The surface this binder covers is a patch of aromatic and aliphatic side chains, bordered by arginines, lysines and a few acidic residues. It belongs to holo-[acyl-carrier-protein] synthase from Cyberlindnera fabianii. Every structure and binding effect we discuss is inferred by computation rather than observed.

Here is the target: MTVLGIGCDVLKISRIASLVTKHGLGSPFLTRFGHRVLHKSELPTYQQLQDSKDLDGVVRHLSGSWALKEAVYKTLDDSVQEKFRFNEWARGSTSRGRPTILSEIYQQHHPNEEFLASISHDGGILMATVVRQLKKT

And here is our starting design, an 86-residue minibinder: NDEEDEEVELLIALHRLSDHLPRYMRRIFGEPVEDSEEMSEEEREAALLRILRLARRNGVSNKEFNAAANSPKKMERIIDRLSRAQ

The binder's first helix lies across the patch, with further contacts from its second and third helices.

We begin in the binder's second helix, with Asn58 to Leu. The predicted outcome is an essentially unchanged complex. Neither side chain keeps in touch with the target, and we stay with the starting design.

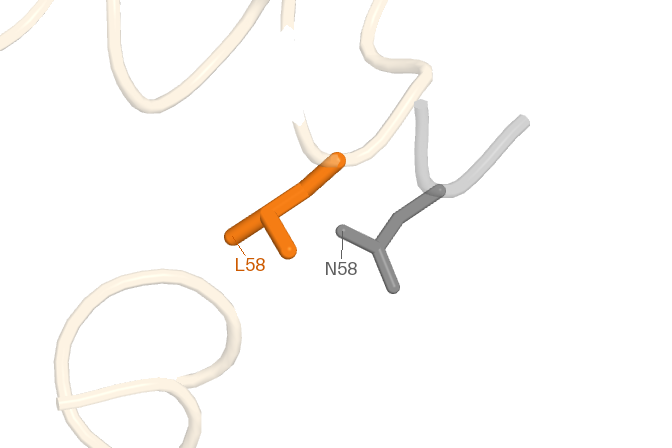
Asn58 to Leu, with no target residue near enough to draw; in these close-ups the old side chain is gray, the new one orange and target residues blue. Throughout, dashed lines are the polar contacts of just the one model drawn; the description keeps to bonds found in a majority of the models.

Round two combines Asp5 to Glu, Leu14 to Ile and Glu41 to Met, and the prediction flags a possible affinity loss. Asp5 and Glu41 had formed salt bridges with the target's Arg32 and Arg15, respectively, while Leu14 only grazed Arg15. Methionine cannot pair with a charge, which may matter, but the variant cannot be placed reliably and no single mutation can be blamed.

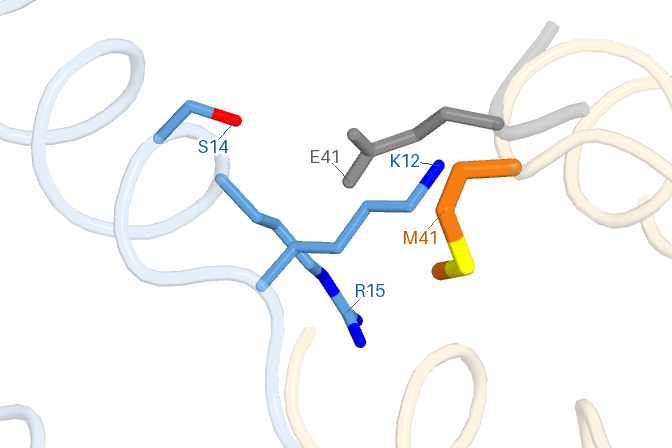
Glu41 to Met, overlaid on the earlier pose, with target Lys12, Ser14 and Arg15.

The Glu4 to Ile variant is predicted to bind more strongly than the current lead. Glutamate formed a salt bridge with the target's Arg32. Isoleucine gives that up but stays against the arginine, and also reaches the target's Pro28 and Phe29. Covering those nonpolar rings seems worth more than the charge pair. This becomes the current lead.

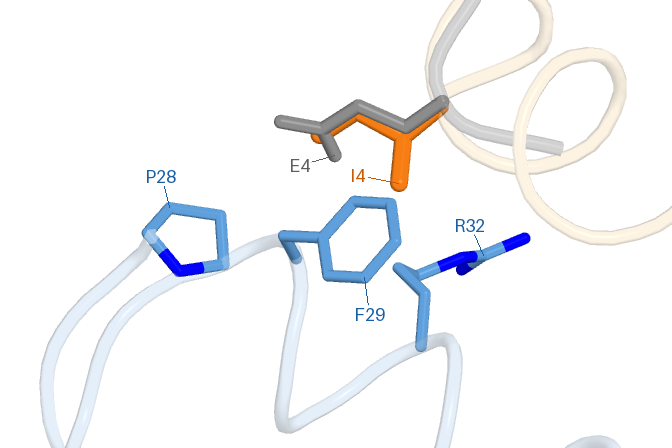
Glu4 to Ile, with target Pro28, Phe29 and Arg32.

Glu9 to Leu, also in the first helix, probably impairs binding in the model. Glutamate lay against the target's Arg36 and paired with its charge, whereas leucine finds no lasting partner. Here a salt bridge appears to be lost with nothing in exchange, so we keep Glu9.

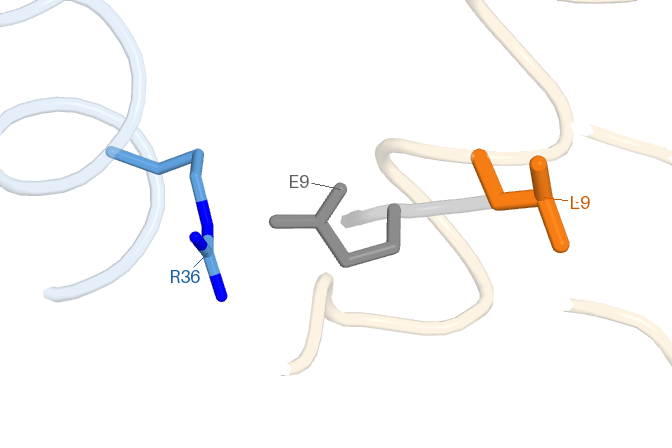
Glu9 to Leu, with target Arg36.

Round five brings Ile12 to Gln, His15 to Lys and Asp19 to Glu. In silico, affinity falls far below that of the current lead. Ile12 had rested on the target's Arg36, Trp66 and Phe86, His15 had hydrogen-bonded to its Asp9 and Trp66, and Asp19 had paired with its Lys74. The variant has no dependable docked position. Putting polar and charged groups against aromatic rings is a plausible cause, though we cannot separate the mutations.

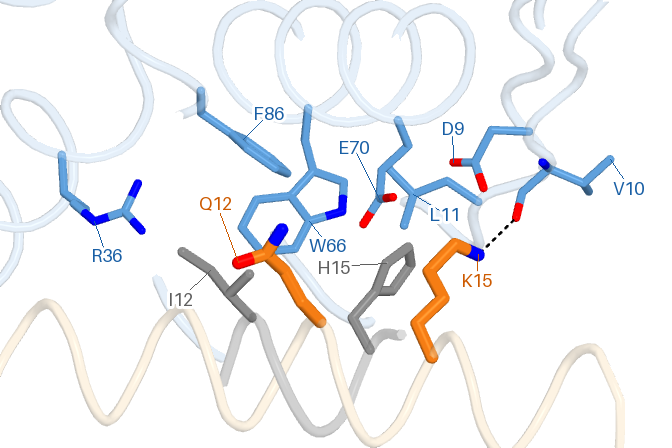
His15 to Lys and Ile12 to Gln, with target Asp9, Leu11, Arg36, Trp66, Glu70 and Phe86.

After Glu9 to Asp, Asn70 to Gln and Pro72 to Lys, predicted affinity is reduced. Asp9 keeps the bridge to the target's Arg36, and position 72 remains peripheral. At the end of the third helix, Gln70 retains a backbone hydrogen bond to the target's Tyr73 but loses asparagine's contacts with Glu82 and the backbone of Phe84. The binder's Ser71 also loses its hydrogen bond to Glu82. That loosened edge may explain the decline, and the current lead stands.

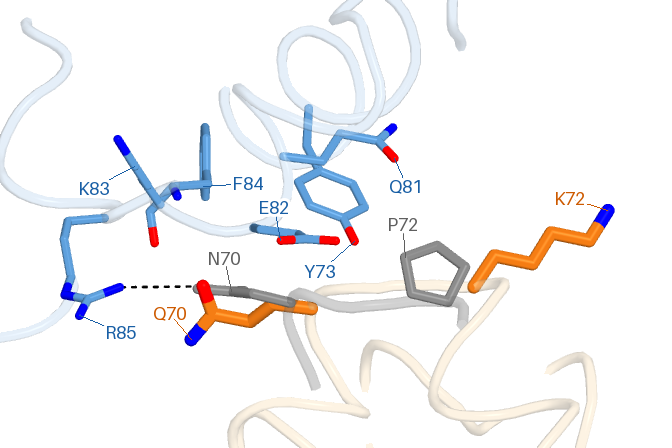
Asn70 to Gln and Pro72 to Lys, with target Tyr73, Gln81, Glu82 and Phe84.

Back in the first helix, Val8 to Ile is computed to stabilize the complex. Valine sat among the target's Phe29, Phe33 and Arg36. Isoleucine, one carbon larger, keeps these neighbors and adds Arg32, presumably filling the space more completely. We carry it forward.

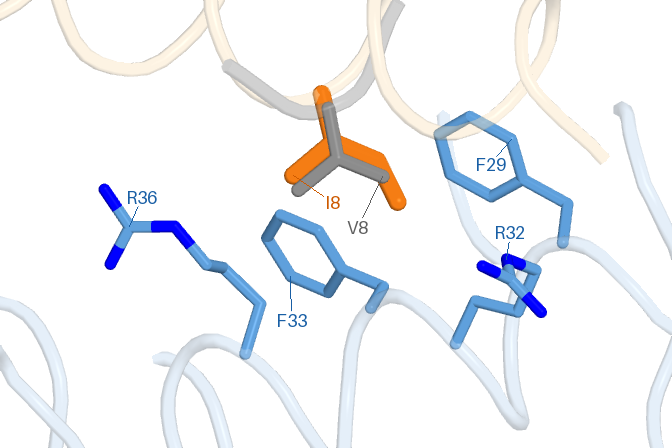
Val8 to Ile, with target Phe29, Arg32, Phe33 and Arg36.

For Glu41 to Asp, in the second helix, the model flags a possible affinity gain. Glutamate paired with the target's Arg15, and the shorter aspartate forms a salt bridge with its Lys12. The charge is the same, so the benefit may lie in where it is held. Asp41 joins the current lead.

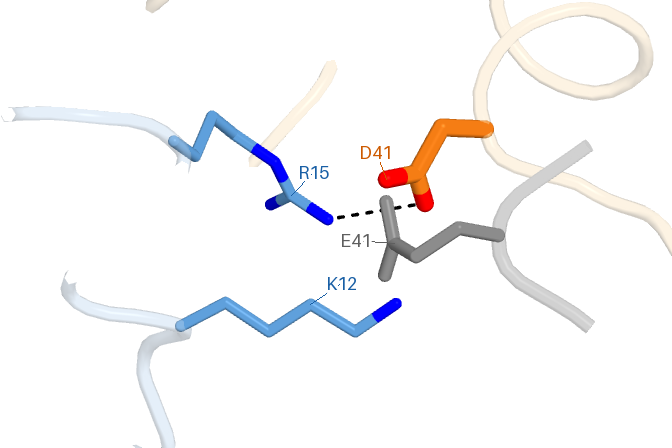
Glu41 to Asp, with target Lys12 and Arg15.

The variant with Leu11 to Ile, Ile12 to Leu and Asn66 to Phe is a stronger predicted binder than the current lead. Position 11 extends its contact from the target's Leu19 to Phe29 and Trp66. Position 12 keeps the target's Arg36 and Phe86 and now also meets Phe33 and Trp66. The binder's residue 66 stays clear of the interface. A closer fit of the reshaped side chains is a reasonable reading, but no mutation is tested alone, and all three go forward together.

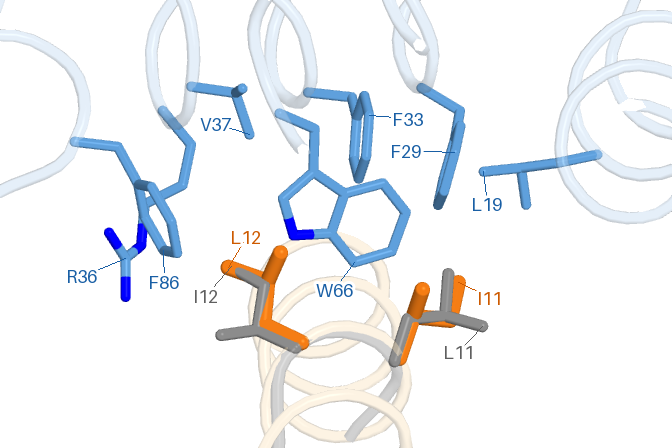
Ile12 to Leu and Leu11 to Ile, with target Leu19, Phe29, Phe33, Arg36, Trp66 and Phe86.

Glu9 to Asp, Leu14 to Ser and His20 to Lys together probably make no difference to modelled binding. The bridge to the target's Arg36 persists, Ser14 gains a hydrogen bond to its Arg15, and position 20 has no regular partner before or after. The current lead stays.

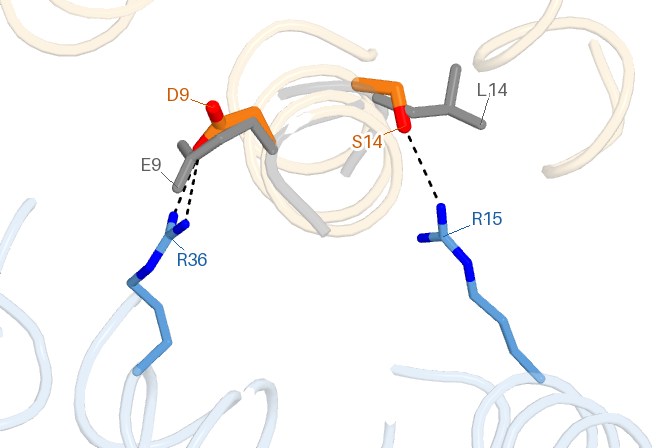
Glu9 to Asp and Leu14 to Ser, with target Arg15 and Arg36.

With Arg16 to Trp, in the first helix, computed affinity drops steeply. Arginine lay against the target's Tyr73 and formed a salt bridge with Glu70. Tryptophan still touches both and adds the target's Phe84 and Phe86, but it cannot balance the glutamate's charge. Nearby, the binder's His15 loses target Asp9, and its Leu12 loses target Phe33. The missing charge and the disturbed neighbors apparently outweigh the added aromatic contact, so we keep arginine.

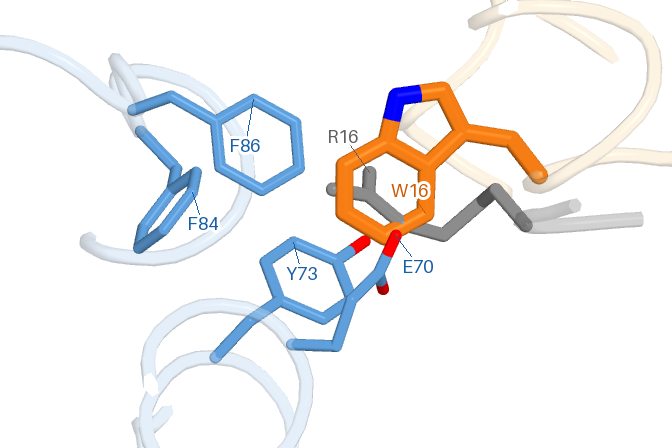
Arg16 to Trp, with target Glu70, Tyr73, Phe84 and Phe86.

After Leu14 to Ser alone, expected affinity is about unchanged. Serine again hydrogen-bonds to the target's Arg15, where leucine had no stable contact. Such a bond may do little more than replace one to water, and we leave it out.

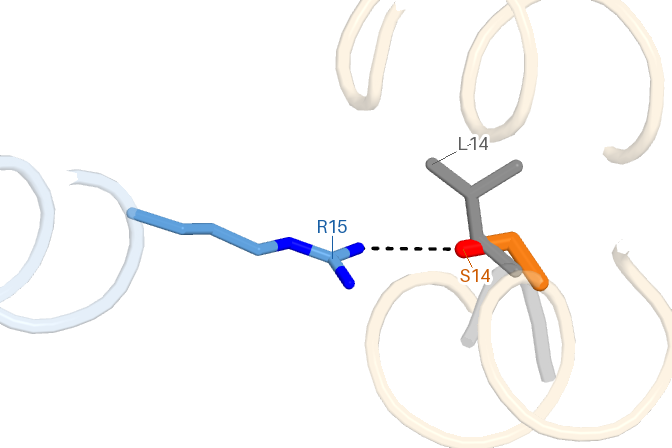
Leu14 to Ser, with target Arg15.

Next come Glu9 to Asp, Ile51 to Leu and Ser83 to Ala, which leave the predicted complex about as stable as before. Aspartate preserves the pairing with the target's Arg36, while positions 51 and 83, in the second and fourth helices, do not engage the target. None is adopted.

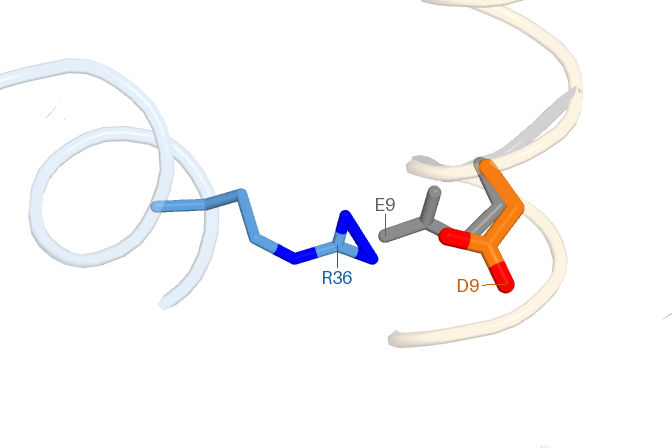
Glu9 to Asp, with target Arg36.

Glu9 to Asp by itself is flagged as a possible neutral change in predicted affinity. Either acid bridges to the target's Arg36. Set beside the leucine result, this suggests that charge matters more than length here. We retain glutamate.

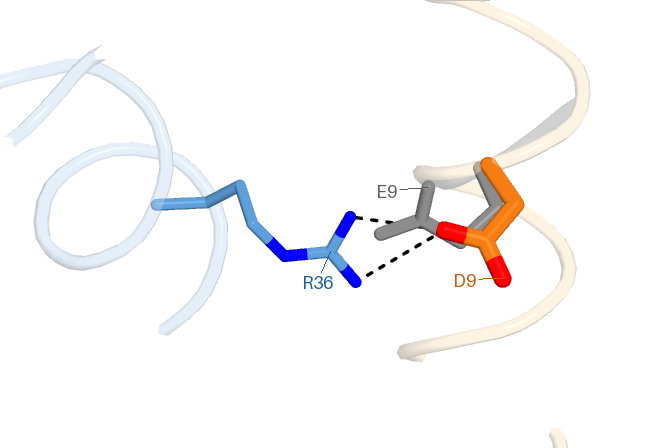
Glu9 to Asp, with target Arg36.

The Pro32 to Lys variant is computed to bind much like the current lead. Neither residue in this binder loop holds on to the target, so proline remains.

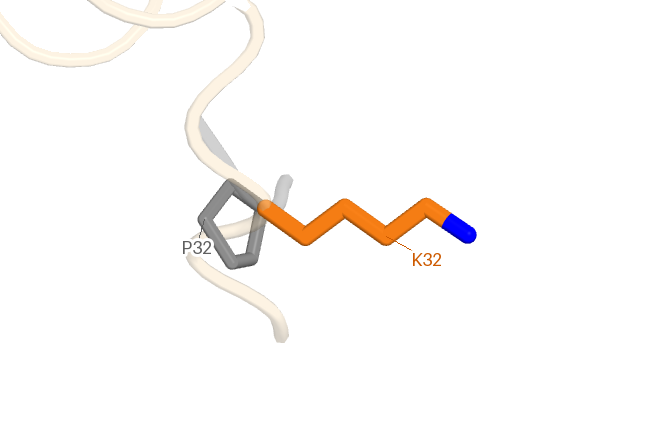
Pro32 to Lys, with no target residue near enough to draw.

Glu9 to Asp, Arg57 to Ala and Asn58 to Leu probably leave predicted binding where it is. The salt bridge to the target's Arg36 survives, and both second-helix positions remain outside the interface. The current lead is unchanged.

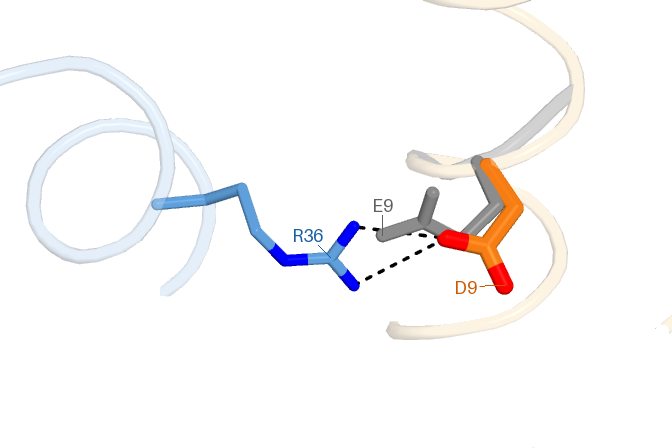
Glu9 to Asp, with target Arg36.

Our best design is therefore the one from round nine, carrying Ile4, Ile8, Ile11, Leu12, Asp41 and Phe66. It has a confidently modelled interface and is predicted to bind far better than the starting design.

Its sequence is: NDEIDEEIELILALHRLSDHLPRYMRRIFGEPVEDSEEMSDEEREAALLRILRLARRNGVSNKEFFAAANSPKKMERIIDRLSRAQ

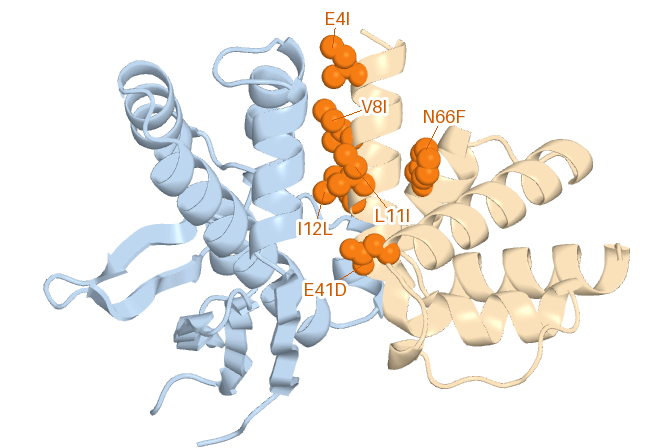
The final complex, with the target pale blue, the binder pale orange and side chains that differ from the start as orange spheres.

So what does this target want? The predictions favor branched aliphatic side chains at binder positions 4, 8, 11 and 12, covering the target's Pro28, Leu19, Phe29, Phe33, Trp66 and Phe86. Around that core they favor matched charges: either acid at 9 for the target's Arg36, arginine at 16 for its Glu70, and aspartate at 41 for its Lys12 and Arg15. The binder's His15, hydrogen-bonded to target Asp9, and its Asn70, beside target Glu82, look worth keeping, though each is changed only alongside other mutations.

The predictions argue against nonpolar replacements at 9 and 16 and, more tentatively, against a polar side chain at 12. An extra hydrogen bond from position 14, or remodelling away from the interface, is expected to bring little.